# Substitutions in a nanobody against a Thermoprotei HEPN domain

The target, a HEPN domain-containing protein from Thermoprotei (possibly one domain of it): MELISKGEESFELAKMSMEKGVYWLVCFLSHQSVELVAKGKLYIKAGSFPFTHNICTLIRLLGNPSQEVLDACEFLNPHYTASRYSQMDYYSKNTAELCMRNAEVILSWLKTL

The starting nanobody, 117 residues long: QVQLQESGGGLVQPGGSLRLSCAASGFTFSEAAMRWYRQAPGEEREFVAFISSSGSLPNYADSVKGRFTISRDNGKNTLYLQMNSLKPEDTAVYFCVANDSDGDASWGQGTQVTVSS

Folding the sequences together gives this model.
Amino acid sequence: MELISKGEESFELAKMSMEKGVYWLVCFLSHQSVELVAKGKLYIKAGSFPFTHNICTLIRLLGNPSQEVLDACEFLNPHYTASRYSQMDYYSKNTAELCMRNAEVILSWLKTL
Amino acid sequence: QVQLQESGGGLVQPGGSLRLSCAASGFTFSEAAMRWYRQAPGEEREFVAFISSSGSLPNYADSVKGRFTISRDNGKNTLYLQMNSLKPEDTAVYFCVANDSDGDASWGQGTQVTVSS
């Protein structure tokens, strides 16, 4: 329950970060939103969750996601590490928009569970 | 060890076309999502296109949507970028990129695309 709430808060902060033009943070928070909501759903379902940041692993454990959801997690997955540690400053507004769009695909699916 | 080798760049007139290739080895290509980035002189690298491991849902930067097509051949471990209706603004070094699950990027050497009259 607290994990799901923190995930939802993370997505609201991603929206605010978009407005402030902090595009690396948009992608990080988009990833974190999905990770935390997925972990919260796993905890409700199974009483535990894997200690991983790989959101593709988490969503596969929750059910049988569509190919659209699987493609979205592959887009989003690298941004947990790359957004904070990469020497490559490749975070544009367009990339941030794609991060948020792909997170919304997964979050919408998670709501159906 | 991840190896990515781009080819197919060159000089082309505005409105022309080029097809870039990226030969990949040292990892399970069919299980990896792949990306193209580009970098113009004096600018930061920018996202161009993404393709999932299955190839089913590509994503594009707004500046290239409708003109560029990303594709992959998992049997040949090769990533492609078909670039049509090229503009001078597309002049850049184009990089093939693979990301592991920890977000670490492996970059190719790049191939130069120059669009000028």

The site was largely helical. The target's Asp71, Glu74 and Phe75 faced the nanobody's CDR2, its Pro78 and Thr81 met CDR3, and its Met88, Tyr90 and Leu98 lay against the framework. Residues are numbered sequentially along each chain, not by an antibody scheme. All structures and binding effects here came from computation, not experiment.

Trial 1. D100Y+D102L was expected to leave the complex about as strong as before. In CDR3, position 100 lost its faint touch on the target's Pro78. Leu102 gave up a backbone hydrogen bond to the target's Thr81 and packed against its His53, Asn54 and Asn77 instead. Gains and losses may have cancelled, and the starting design was kept.

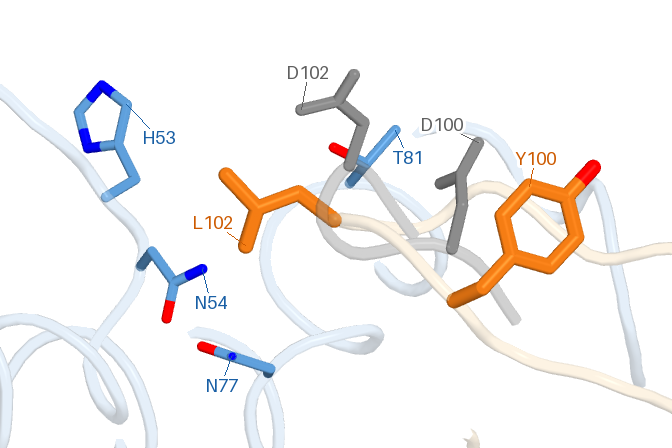
D100Y+D102L near the target's His53, Asn54, Asn77 and Thr81, with old side chains gray, new ones orange and target residues blue. Each close-up shows one of several predicted models, with close polar atoms joined by dashes; the description keeps to bonds found in a majority of the models.

Trial 2. The A33L+N99A variant was predicted to bind far more weakly. Ala33 in CDR1 had grazed the target's Glu74, and Asn99 in CDR3 had rested on its Pro78. The variant could not be docked with confidence, so crowding at 33 and lost packing at 99 both remained possible causes.

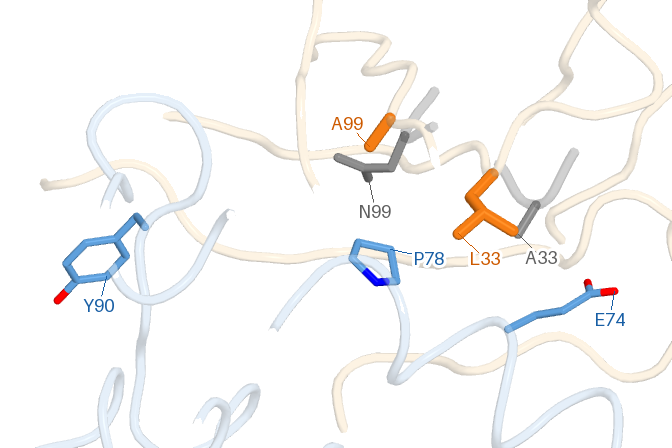
A33L+N99A with the target's Glu74, Pro78 and Tyr90.

Trial 3. With R35W+S52Y, modelled affinity fell steeply. Arg35 in CDR1 had hydrogen-bonded to the backbone of the target's Phe75, and Ser52 in CDR2 to its Asp71. No reliable pose emerged. Either bulky ring could have disrupted these close polar contacts.

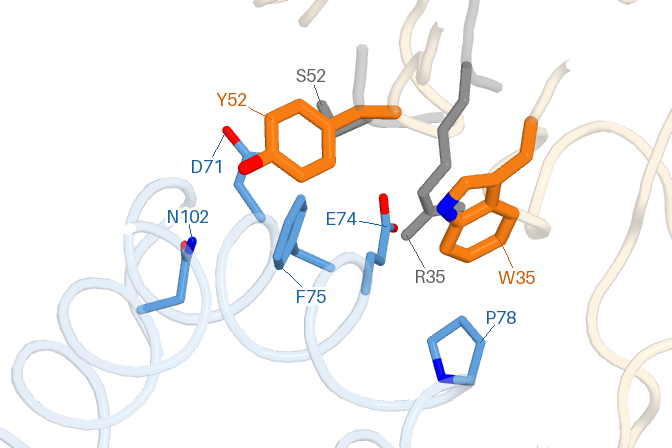
R35W+S52Y with the target's Asp71, Glu74, Phe75 and Pro78.

Trial 4. S56L was expected to strengthen the complex, and it became the best design so far. This CDR2 position exchanged a hydrogen bond to the target's Asp71 for light contact with Gln67 and Asp71. The binder's Ser54 now bonded to Asp71, and its framework Asp62 to the target's Asn94. Leucine may have let the binder settle differently, although similar bonds had appeared in trial 1 without a net gain.

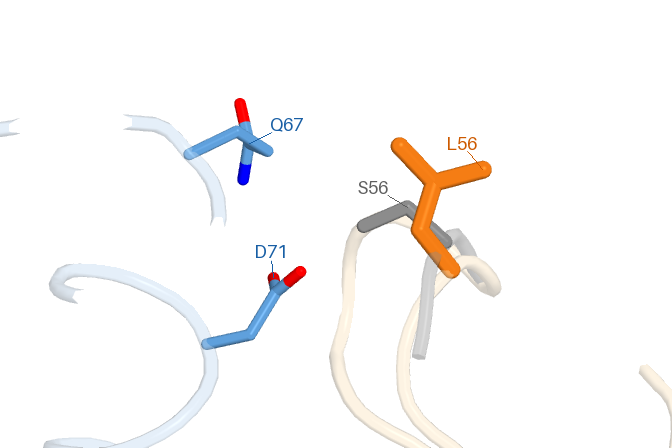
S56L beside the target's Gln67 and Asp71.

Trial 5. The F50A+S54A variant was computed to bind much more weakly and had no dependable pose. In CDR2, Phe50 had packed against the target's Glu74 and Phe75, while Ser54 had bonded to its Asp71. Alanine offers neither a ring nor a hydroxyl, and either loss could have mattered.

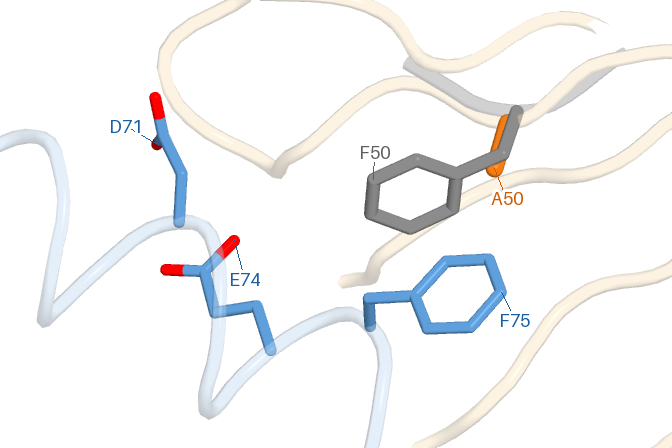
F50A with the target's Asp71, Glu74 and Phe75.

Trial 6. Where S52F+G103Q was made, predicted affinity dropped sharply. Ser52 had bonded to and packed against the target's Asp71, and Gly103 in CDR3 had skimmed its Pro78, Thr81 and Ala82. Placement became uncertain, as it had with the earlier ring at 52, though Gln103 might have contributed.

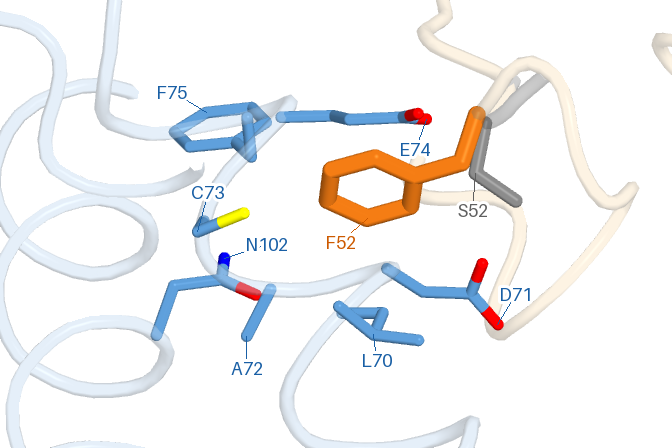
S52F, laid onto the earlier design's pose, among target residues including Asp71, Glu74 and Phe75.

Trial 7. S54G+G103A was expected to weaken the complex greatly. Neither new residue held a steady contact, so the bond from 54 to the target's Asp71 was gone. The binder's Asn59 also left the target's Phe75 and Leu98, and its Asp62 lost a bond to Asn94. New hydrogen bonds from the binder's Leu57 and Ser101 apparently did not compensate.

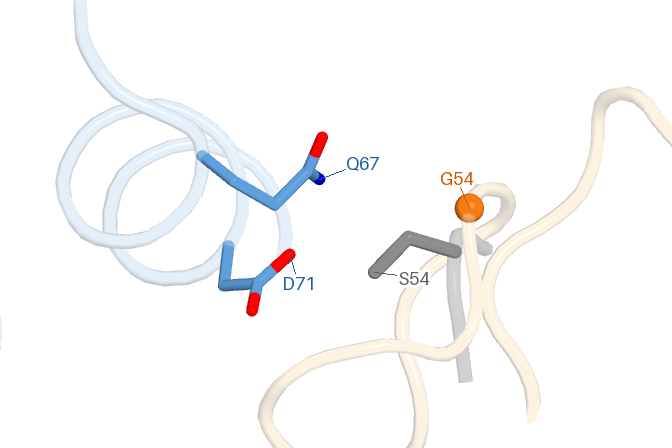
S54G near the target's Gln67 and Asp71.

Trial 8. All told, N99K+D104Y was predicted to bind far less well. These CDR3 positions had packed on the target's Pro78 and brushed its Thr81, respectively. Both side chains grew, perhaps beyond the room available, but without a trustworthy pose the cause stayed unclear.

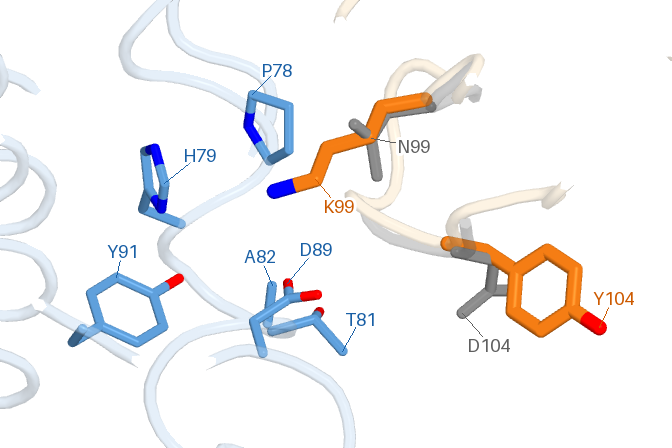
N99K+D104Y, laid onto the earlier design's pose, near the target's Pro78, Thr81 and Asp89.

Trial 9. With G103V+D104L, computed affinity declined. Val103 lost glycine's light contacts with the target's Pro78, Thr81 and Ala82, while Leu104 only grazed Thr81, as aspartate had. The extra hydrophobic surface seemed to find nothing to bury against.

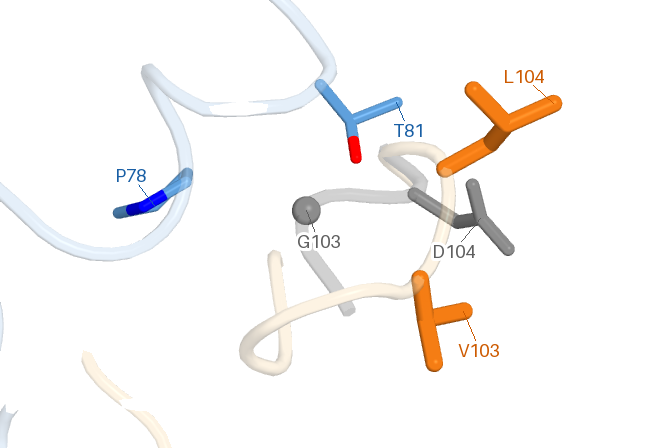
G103V+D104L with the target's Pro78 and Thr81.

Trial 10. F50Y was expected to weaken the complex severely. One added hydroxyl, on the ring that had packed against the target's Glu74 and Phe75, was enough to leave no convincing pose. The spot probably lacked either room or a hydrogen-bonding partner for it.

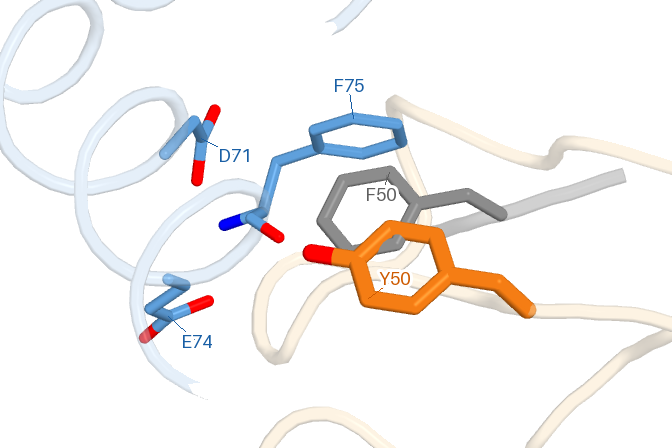
F50Y against the target's Asp71, Glu74 and Phe75.

Trial 11. The S52Y variant was predicted to bind far more weakly, again without a credible pose. Tyrosine alone was thus sufficient for a loss like that in trial 3. Serine's hydroxyl reached the target's Asp71 from close range, where a ring probably could not fit.

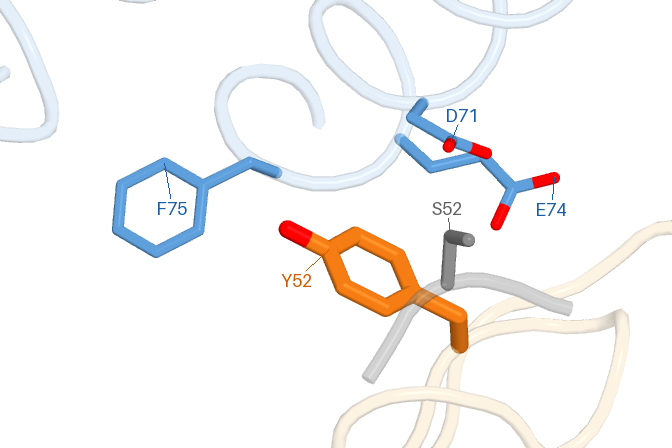
S52Y with the target's Asp71, Glu74 and Phe75.

Trial 12. Where A33G+L56P was made, modelled affinity fell a long way. Gly33 retained only a trace of alanine's packing on the target's Glu74, and the binder's Asp62 stopped packing on Asn94. Pro56 sat more closely against the target's Gln67 and Asp71, but may have strained CDR2. The two effects could not be separated.

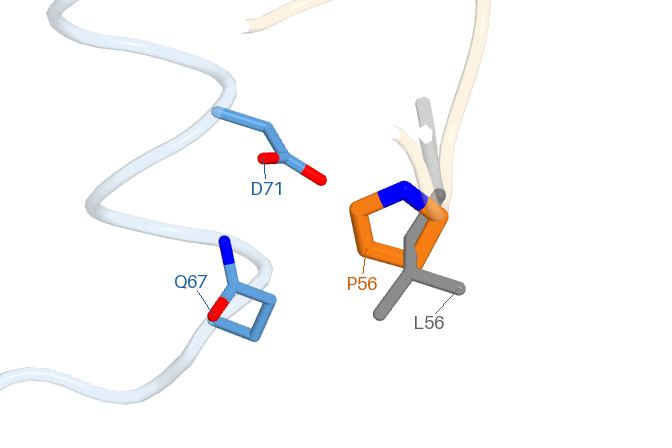
L56P beside the target's Gln67 and Asp71.

Trial 13. S53R+N99Y was expected to weaken the complex substantially. In CDR2, Arg53 kept the backbone bond to the target's Glu74 and replaced serine's side-chain bond with a salt bridge, but came near the target's Arg60. Tyr99 stayed on Pro78 and added a bond to the target's Asp89. Repulsion from Arg60 was a possible cost, though the mostly richer contacts explained the loss poorly.

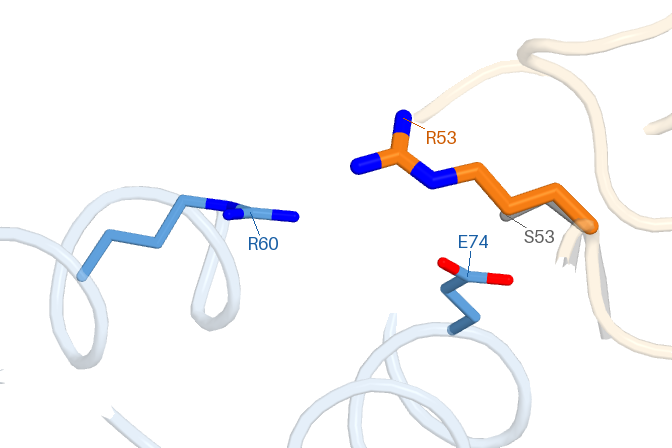
S53R with the target's Arg60 and Glu74.

Trial 14. The A33S+S101R variant was predicted to bind more strongly and became the best design so far. Ser33 preserved the packing on the target's Glu74. In CDR3, position 101 went from grazing the target's Asn54 and Asn77 to making a backbone hydrogen bond with Asn54, while the binder's Asp102 lost its bond to Thr81. A better-seated loop was plausible, but neither substitution could be credited alone.

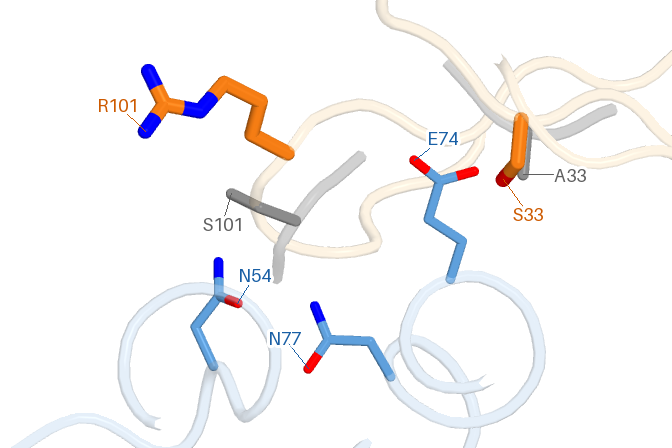
A33S+S101R with the target's Asn54, Glu74 and Asn77.

Trial 15. With L56I+N99M, computed affinity dropped heavily. Ile56 packed on the target's Gln67 but no longer touched Asp71, and Met99 lay on Pro78 as asparagine had. The binder's Asp62 lost its backbone bond to the target's Asn94, and its Arg101 approached the target's Arg60. These modest shifts did not clearly account for so large a loss.

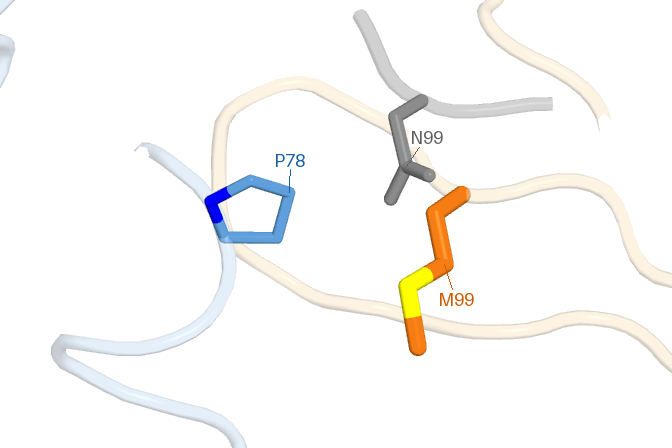
N99M against the target's Pro78.

Trial 16. P58R+G103N was expected to strengthen the complex, making it the best design so far. Position 58 in CDR2 had no steady target contact before or after. Asn103 turned glycine's faint contacts into packing on the target's Asn77 and a hydrogen bond to its backbone. The binder's Arg35 also gained packing on Pro78, and its Ser54 on Gln67. Asparagine's short amide offered the more visible explanation, but Arg58 could have helped indirectly.

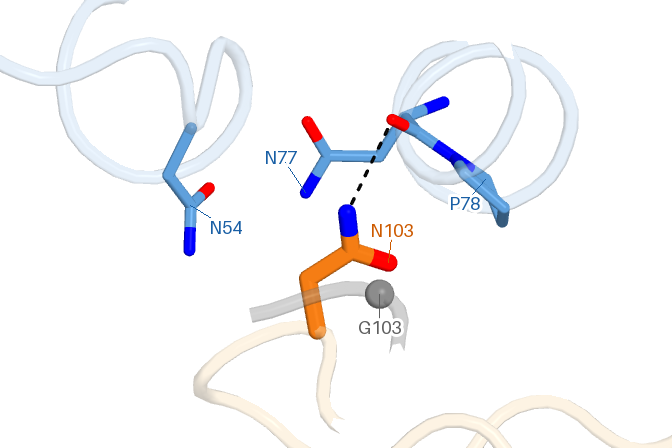
G103N with the target's Asn54, Asn77 and Pro78.

Trial 17. The L56T variant was predicted to bind more weakly. Thr56 restored a hydrogen bond to the target's Asp71, and the binder's Ser54 and Asn103 gained contacts, but its Arg35 came off the target's Pro78. As with the original serine, bonding to Asp71 from here seemed worth less than having leucine.

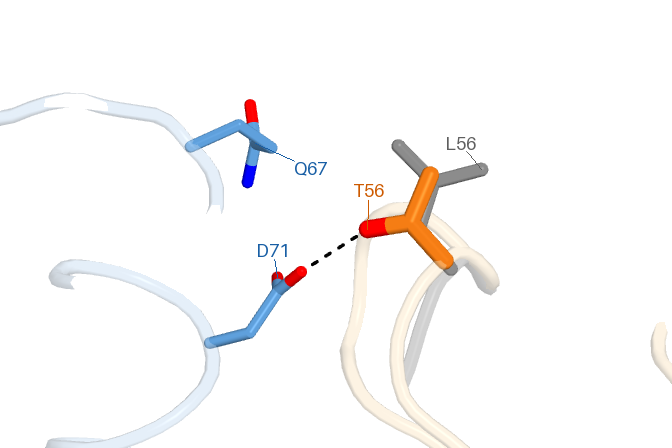
L56T beside the target's Gln67 and Asp71.

The best design overall came from trial 16 and carried A33S+S56L+P58R+S101R+G103N. It was predicted to bind far more strongly than the start, with a confidently modelled interface.

Its sequence: QVQLQESGGGLVQPGGSLRLSCAASGFTFSEASMRWYRQAPGEEREFVAFISSSGLLRNYADSVKGRFTISRDNGKNTLYLQMNSLKPEDTAVYFCVANDRDNDASWGQGTQVTVSS

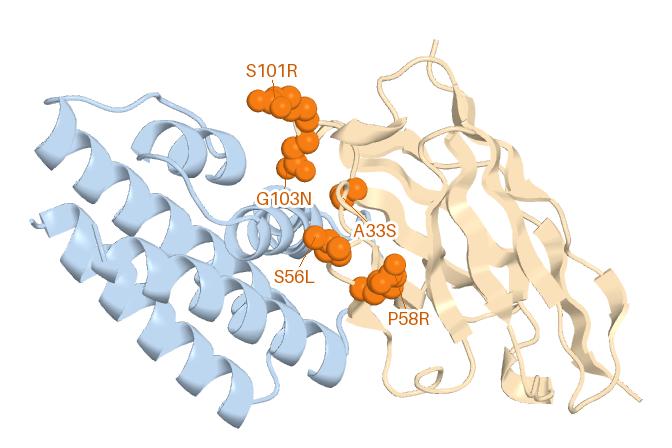
The final complex, with the target pale blue, the binder pale orange and side chains that differ from the start as orange spheres.

For this target, the predictions favored a close fit around its Asp71, Glu74 and Phe75. On the binder, that meant phenylalanine at 50, small hydrogen-bonding serines at 52, 53 and 54, a small residue at 33, and Arg35 reaching the target's backbone. Leucine did best at 56. The binder's Phe47 and Asn59 covered the target's Phe75 and Leu98, and its Asp62 held Asn94. In CDR3, the favored design had Asn99 on the target's Pro78, a backbone bond from 101 to Asn54, and Asn103 bonded to the backbone of Asn77.

The clearest things to avoid were tyrosine at 50 or 52 and, less severely, a small hydroxyl residue at 56. Replacing Ser54 or Asn99, or putting hydrophobic side chains at 103, also accompanied predicted losses, though always alongside another substitution. An extra hydrogen bond or salt bridge did not by itself promise a better design.